The target was a DUF7296 family protein from Enterococcus, or possibly one domain of it: MKRTLDTVIGIARQNNSGGFFIDNEDVSVFVAVEGTGQQDAHRRFNYIVEPHSSYCSCCGERWYGLDFTGWPAPENGVTMKNFTDVEDDEEANCVLHLLDGTKKRCRYTDD

The starting antibody Fv, numbered sequentially along each chain, was: VH: EVKLHQSGAELVNPGASVKISCKAPGYTSSSSLFEWVKQRPGHGLEWIGEIVTGYGITNYNEKFKDKATFTADTSSNTAYMQLSSLTSDDSAVYYCAKGAFLYWGQGTTVTVSS VL: DIELTQSPSSMYASLGERVTITCKASQDGISLLNWFQQKPGKSPKTLIYHLNRLKDGVPSRFSGSGSGQDYSLIISSLEFEDMGIYYCLQLQEYPPTFGGGTKLELK

Computed backbone of the complex, before any changes:
Amino acid sequence: MKRTLDTVIGIARQNNSGGFFIDNEDVSVFVAVEGTGQQDAHRRFNYIVEPHSSYCSCCGERWYGLDFTGWPAPENGVTMKNFTDVEDDEEANCVLHLLDGTKKRCRYTDD
Amino acid sequence: EVKLHQSGAELVNPGASVKISCKAPGYTSSSSLFEWVKQRPGHGLEWIGEIVTGYGITNYNEKFKDKATFTADTSSNTAYMQLSSLTSDDSAVYYCAKGAFLYWGQGTTVTVSS
Amino acid sequence: DIELTQSPSSMYASLGERVTITCKASQDGISLLNWFQQKPGKSPKTLIYHLNRLKDGVPSRFSGSGSGQDYSLIISSLEFEDMGIYYCLQLQEYPPTFGGGTKLELK
């Protein structure tokens, strides 16, 4: 899968359901998904997070929705500039899922 | 373990329609994804399509877009698949799945009489 | 569409044997790949998701791996209960597609 002008990145934050965050090779506090348009990004996001979905009666569902504008709404939406490499895995707060099927633990920051 | 409950077996005449249900237990999120799969001996497994219940978003395999129609009842966490204009080629076991196919229903056998 | 070709289509193996079932894809870069087992007259049971993640409750003798276009399900030591048909499924690209299956029988 190759990037095109229609390539977008969506970002979703994990709810602290049950008093913890799931943090592994697939998901972290944030999950970022690259797609060939928003609908494709939503589809990929669903398949990535569904195995890690849960509900807590006091806290609600584990995953907030996928957002392409960033929160609080960054000027240009979510881009690759929002993600930086980490030297120590403990600094990672995000797993970025790329169109080519690779995934990368990284740090997500707003603009 | 999540258990999906599908409606019972159907024996129907050619040209008729059937509606298969798939109920998931427990809480319904704002975005609940149900998958539908067809299995016939000698033809393997085929993805029919999916529905995201909270938003009513449907995605169909092109092969089934004129055969299957998905609906859902979010309040009961139940998805439905209607198969129309049935022929003998539609005789199969139909499965629903959830959780990116982590969880499967027990299957619904549809038999179209000759 | 991504085509998945499983091999072998069927096999016999002995208790305690290491079994490898292969799924070859028509393209590389598949990380959303599941393996599931189906016994005669029963519904599918997922074993591995996301290429190599073991589903909760599935015995640790099952594992998955893959790179490029070649993906494998491995049973480290075959048990009597492992008889059945094994399928791969890719969720990487629309539409989801299934392998043709590998029937595993005990000697």

All structures, and all changes in binding judged from them, were computed rather than measured.

The first design, VL G29N in CDR-L1, was predicted to be neutral. The glycine had only skirted target D100 and G101, whereas asparagine rested against G101. This small addition made no evident difference, and the starting Fv remained the reference.

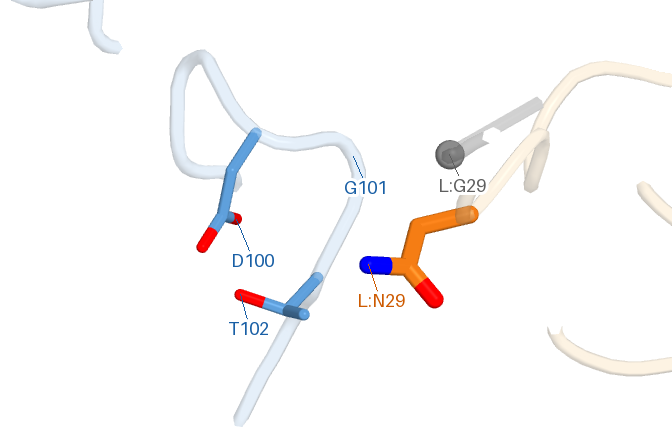
VL G29N near target D100, G101 and T102, with the old side chain gray, the new one orange and target residues blue, as in all close-ups. The close-ups each come from a single predicted structure, whose polar contacts are dashed; the text counts only contacts that most of the models share.

The second design combined VH S31K and L33I with VL S31E and P96N, and it ranked better, becoming the reference. VL E31 exchanged serine's hydrogen bond to the target G101 backbone for a salt bridge to R44 and a hydrogen bond to H97, despite lying near the like-charged D26. VL N96 hydrogen-bonded to target Y47, which proline had only grazed. VH I33 met target N46 instead of Y47, while VH K31 made only marginal contacts. The new polar pairings plausibly helped, although no substitution was isolated.

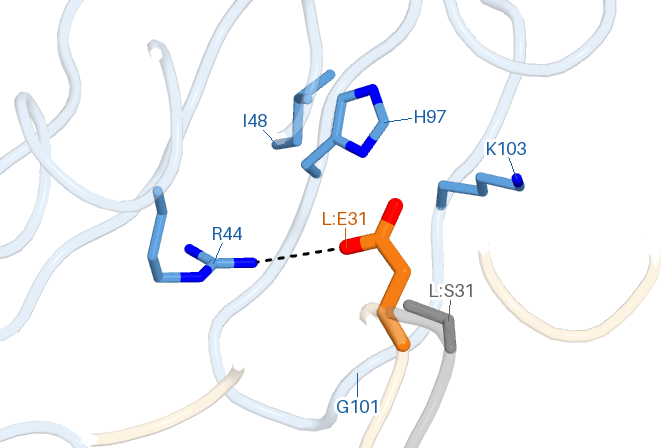
VL S31E with target R44, I48, H97, G101 and K103.

VH I57W in CDR-H2 was predicted to be beneficial and was carried forward. Isoleucine had made no lasting contact, but the larger indole reached Q39 and H42 on the target helix, and VH I33 gained contact with target Y47. The broad ring probably helped by covering helix surface that had been out of reach.

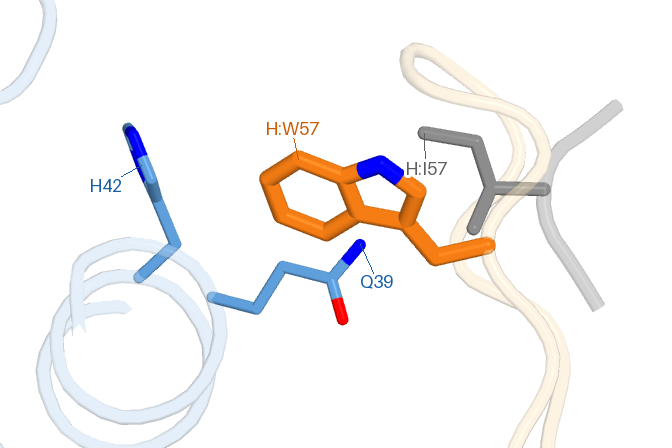
VH I57W with target Q39 and H42.

With VH S30H, E35L and E50W and VL Y49M, the next design ranked far lower. No reliable complex was predicted, so only the original contacts could be interpreted. Both VH glutamates had hydrogen-bonded to target Y47, and VH E50 had also paired with target R43; leucine and tryptophan could not replace those carboxylates. The serine's bonds to target E61 and the tyrosine's contact with P51 were at stake as well.

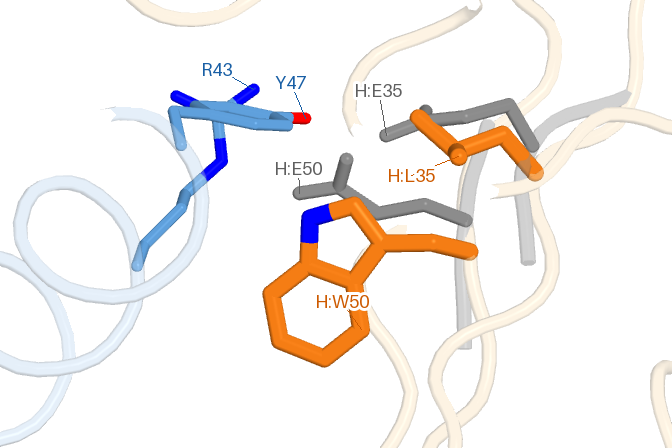
VH E50W and E35L, laid onto the earlier design's pose, with target R43 and Y47.

VH S29V, E35D and A100Y together with VL L91M came out far behind in the prediction, again without a dependable binding geometry. Valine lacked the hydroxyl through which VH S29 had bonded to target E61. The other three positions all bordered target Y47, where a tyrosine in place of the small alanine may have caused crowding.

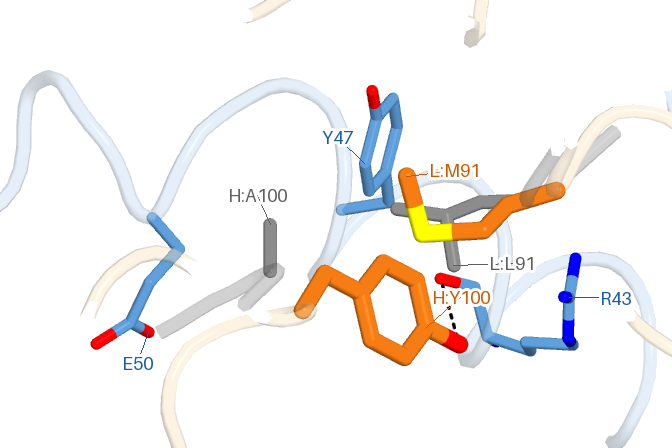
VH A100Y and VL L91M with target R43, Y47 and E50.

The design carrying VH I33Y, E50V and G99Y and VL Q92H was predicted to be strongly deleterious. The binder shifted, with VH Y33 hydrogen-bonding to target H42, VH Y99 to target E61, and the VL H92 backbone to target R43 rather than R44. However, valine gave up the glutamate's bonds to target R43 and Y47, and CDR-H1 lost contacts with target Y55 and E61. The new contacts apparently could not compensate.

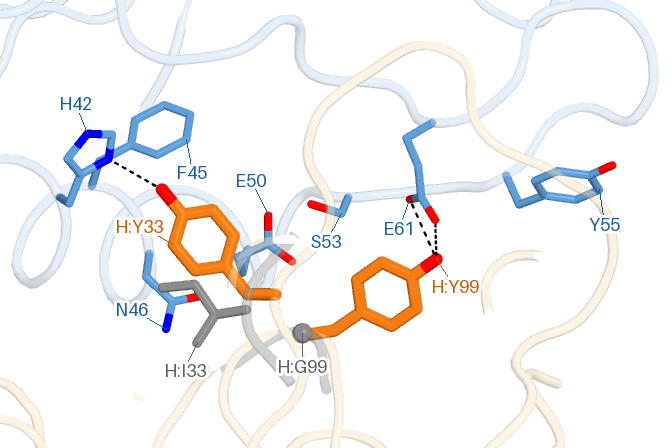
VH I33Y and G99Y, with the old binder laid onto the new pose, beside target H42, F45, N46, E50, S53, Y55 and E61.

VH T28S ranked about level with the reference and was not retained. Neither threonine nor serine engaged the target consistently, so the methyl group seemed dispensable, even though VL L32 lost its contact with target Y47.

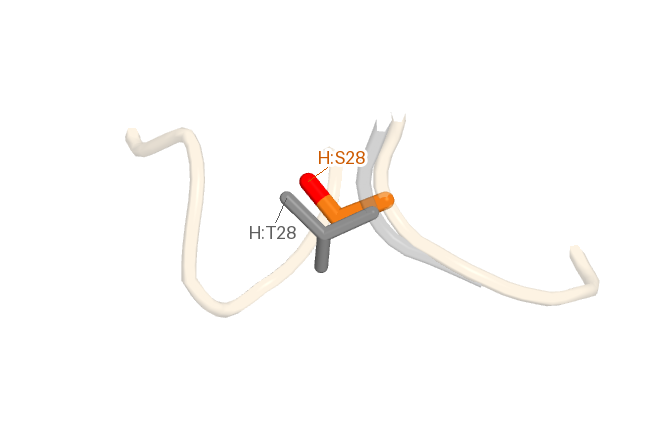
VH T28S, with no target residue close enough to be drawn.

Combining VH S29K, K31R and W57N with VL E31Q gave a design that ranked worse. VH K29 traded a hydrogen bond to target E61 for a salt bridge to target E50. In the reference, VH K31 had by now paired with target E61 and bonded to the W63 backbone, and arginine reproduced neither interaction. VH N57 no longer reached the helix, and uncharged VL Q31 lost the glutamate's links to target H97 and K103, bonding to the G101 backbone instead. Any of these losses could have contributed.

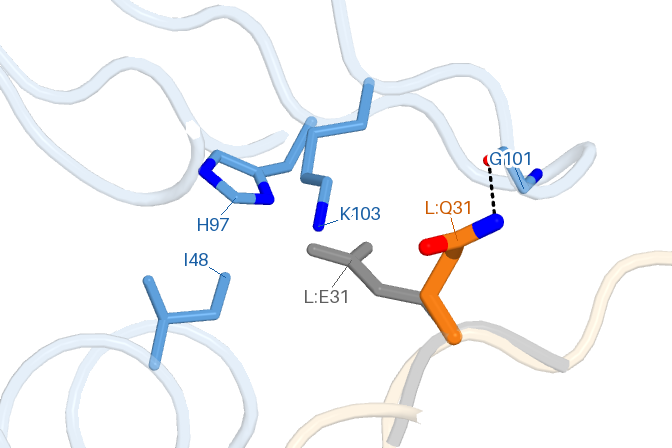
VL E31Q with target I48, H97, G101 and K103.

VL E93S in CDR-L3 was neutral in the prediction, leaving the reference unchanged. Glutamate had lain against target M1, whereas serine only brushed M1 and R43, suggesting that this contact with the N-terminal residue mattered little.

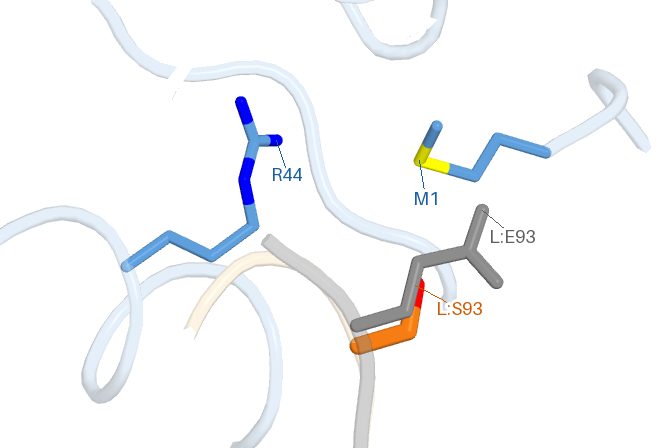
VL E93S with target M1 and R44.

A design with VH K31Q and VL G29Y, R53K and N96Y ranked much worse. The binding geometry changed, and VH Q31 lay against target H42 instead of bonding to E61 and W63. VL Y96 lost asparagine's hydrogen bonds to target R43 and Y47, and VH E35 also released Y47. VL K53 preserved the salt bridges to target E25 and D26, while VL Y29 found no stable partner. Disruption around target Y47 and E61 was the likeliest explanation.

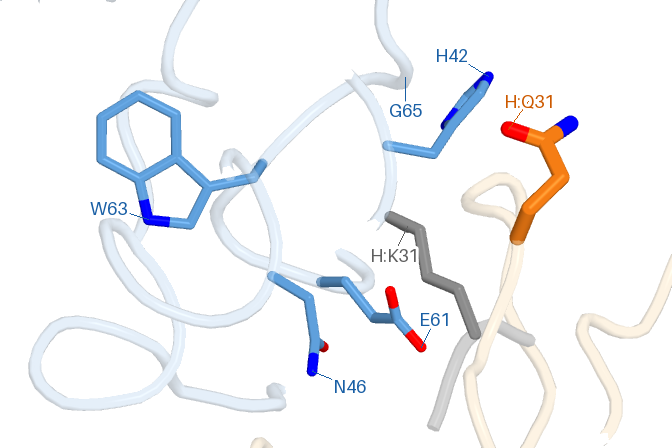
VH K31Q with target H42, N46, E61, W63 and G65.

The combination of VH K31H, W57T and G99R with VL L32F fell far behind in the prediction and yielded no trustworthy complex. Histidine, shorter than lysine and mostly uncharged, was a poor prospect for pairing with target E61, and threonine lacked the indole's reach. The other substitutions added bulk beside target E50 and Y47. Their separate effects could not be resolved.

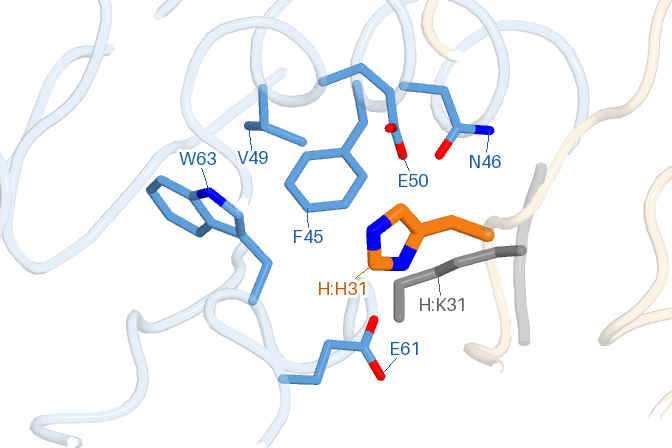
VH K31H with target F45, N46, V49, E50, E61 and W63.

VL Y49E, a framework substitution, was predicted to be deleterious. Glutamate still touched target P51, as tyrosine had, but VH L102 lost its contact with that proline and VL E31 its contact with G101, while other contacts formed nearby. An aromatic ring probably suited the nonpolar proline better than a carboxylate did.

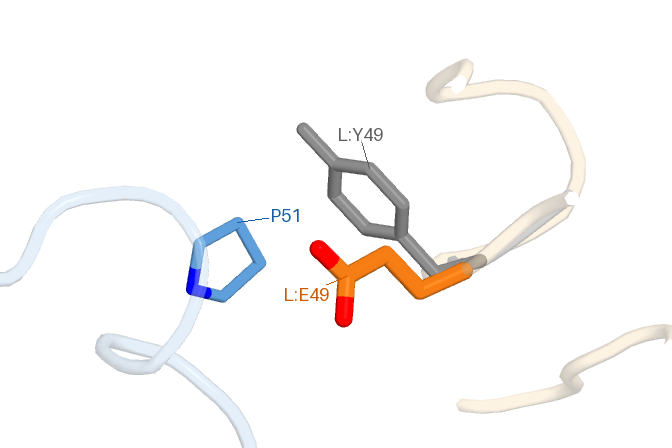
VL Y49E with target P51.

VH T28S and G54K with VL G29N and Y94V came out ahead in the prediction, and this design became the reference. VL V94 sat against target R43, which tyrosine had only grazed, and VL N29 again met target G101. VH S28 and K54 had little or no contact, but the unchanged VH K31 gained packing against target F45, N46 and W63. Because T28S and G29N had each been neutral alone, the gain presumably arose from the other substitutions or from the combination.

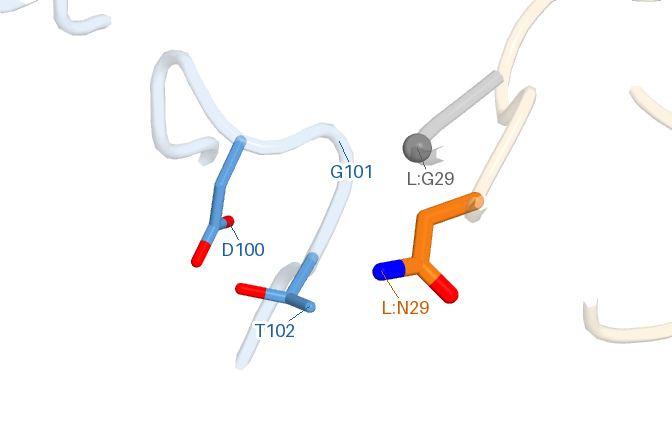
VL G29N with target D100, G101 and T102.

VH Y27L and E35R with VL Y49F and E93T ranked far below the reference, and no convincing complex emerged. Arginine reversed the charge of a residue that had hydrogen-bonded to target Y47, a plausible source of damage. Leucine also removed the ring that had lain against target Y55 and E61. The VL substitutions, near target P51 and R43, appeared milder but were not isolated.

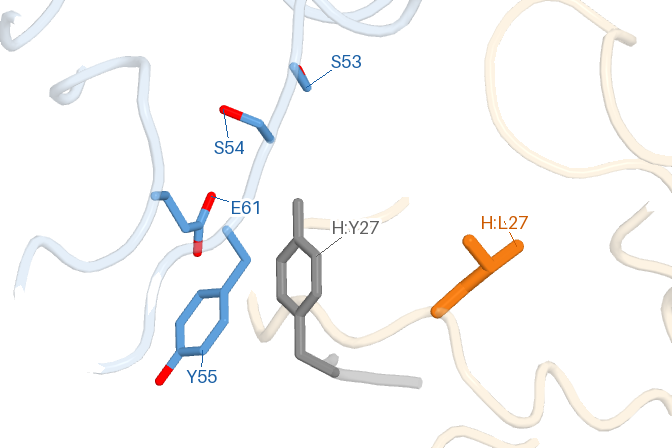
VH Y27L, laid onto the earlier design's pose, with target S53, S54, Y55 and E61.

The design with VH S30I and T53P and VL R53N and L91F was predicted to be neutral and was not adopted. VH I30 lost serine's hydrogen bonds to target E61, VL N53 lost arginine's salt bridge to D26, and VH position 53 remained out of contact. VL F91 still met target Y47 but lacked the backbone bond to R43. New contacts from VH S32 and A100 to target E50 may have offset these losses.

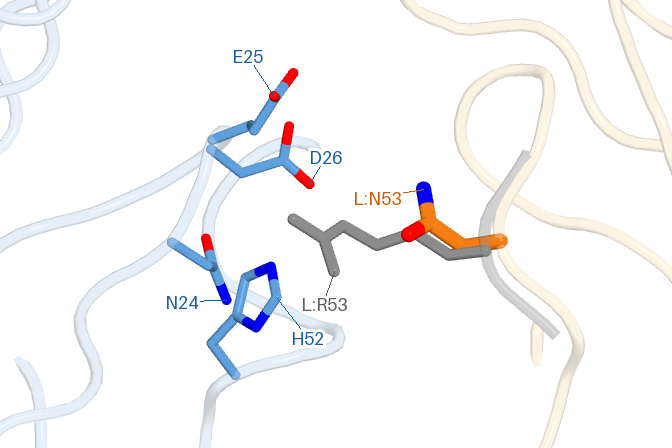
VL R53N with target N24, E25, D26 and H52.

VH E35D with VL E31D, L32I and V94T also ranked alongside the reference, which was kept. Both shorter acids preserved their hydrogen bonds, VH D35 to target Y47 and VL D31 to H97, and the latter paired with K103 while lying near the like-charged D26. VL I32 and T94 made looser contact with target Y47 and R43, respectively. The carboxylate thus seemed to matter more than side-chain length.

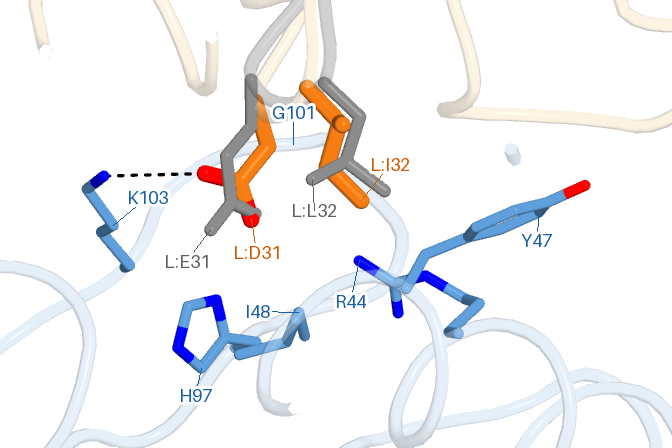
VL E31D and L32I with target R44, Y47, I48, H97, G101 and K103.

VH Y27R and G99W with VL L32F and L91I were predicted to be markedly deleterious. VH W99 gained a hydrogen bond to target E50, and both VL residues maintained contact with Y47. However, VH R27 touched only target Y55, and VH S30 lost its bonds to E61. The contacts did not fully explain so large a decline, although every design that enlarged VH G99 had fared very poorly.

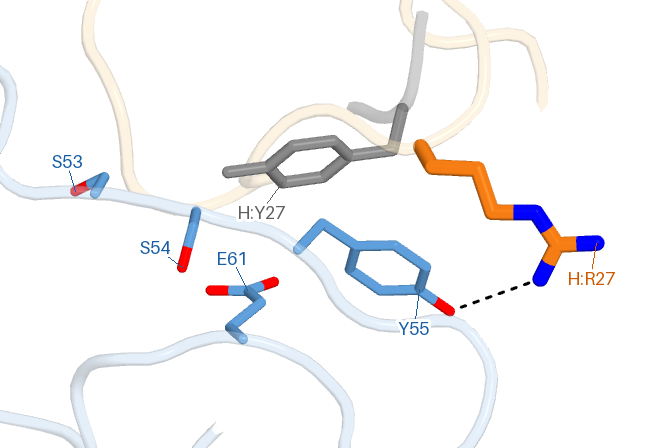
VH Y27R with target S53, S54, Y55 and E61.

The best design overall ranked far above the starting Fv and had a confidently predicted interface. It carried VH T28S, S31K, L33I, G54K and I57W and VL G29N, S31E, Y94V and P96N: VH: EVKLHQSGAELVNPGASVKISCKAPGYSSSKSIFEWVKQRPGHGLEWIGEIVTKYGWTNYNEKFKDKATFTADTSSNTAYMQLSSLTSDDSAVYYCAKGAFLYWGQGTTVTVSS VL: DIELTQSPSSMYASLGERVTITCKASQDNIELLNWFQQKPGKSPKTLIYHLNRLKDGVPSRFSGSGSGQDYSLIISSLEFEDMGIYYCLQLQEVPNTFGGGTKLELK

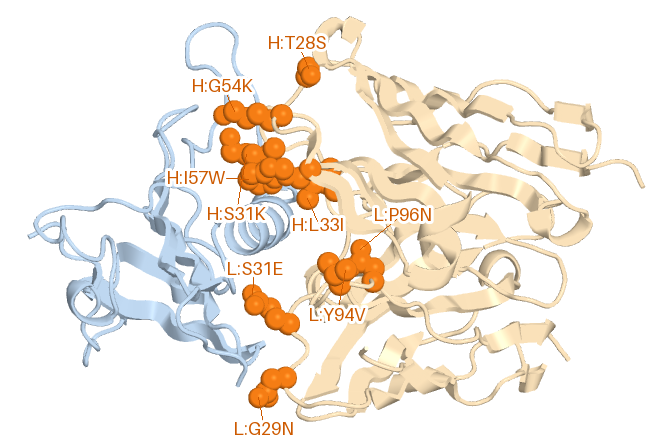
The final complex, with the target pale blue, the binder pale orange and side chains differing from the start shown as orange spheres.

Taken together, the predictions favored a binder centered on target Y47 and R43. Acids at VH 35 and 50 and asparagine at VL 96 supplied hydrogen bonds to Y47, with VH E50 also pairing with R43, while aliphatic residues at VH 33 and 100 and VL 32, 91 and 94 enclosed this part of the helix. Tryptophan at VH 57 extended coverage to target Q39 and H42, the only gain traced to a single substitution. Around this center, the favored residues were lysine at VH 31 and tyrosine at VH 27 facing target E61, an acid at VL 31 facing H97 and K103, and tyrosine at VL 49 against P51.

VH 28 and VL 93 tolerated serine. The predictions disfavored an acid at VL 49 and, on the less direct evidence of combined substitutions, loss of the carboxylate at VH 35 or 50, replacement of VH Y27 or K31, and bulky side chains at VH 99 and 100 or VL 32 and 96.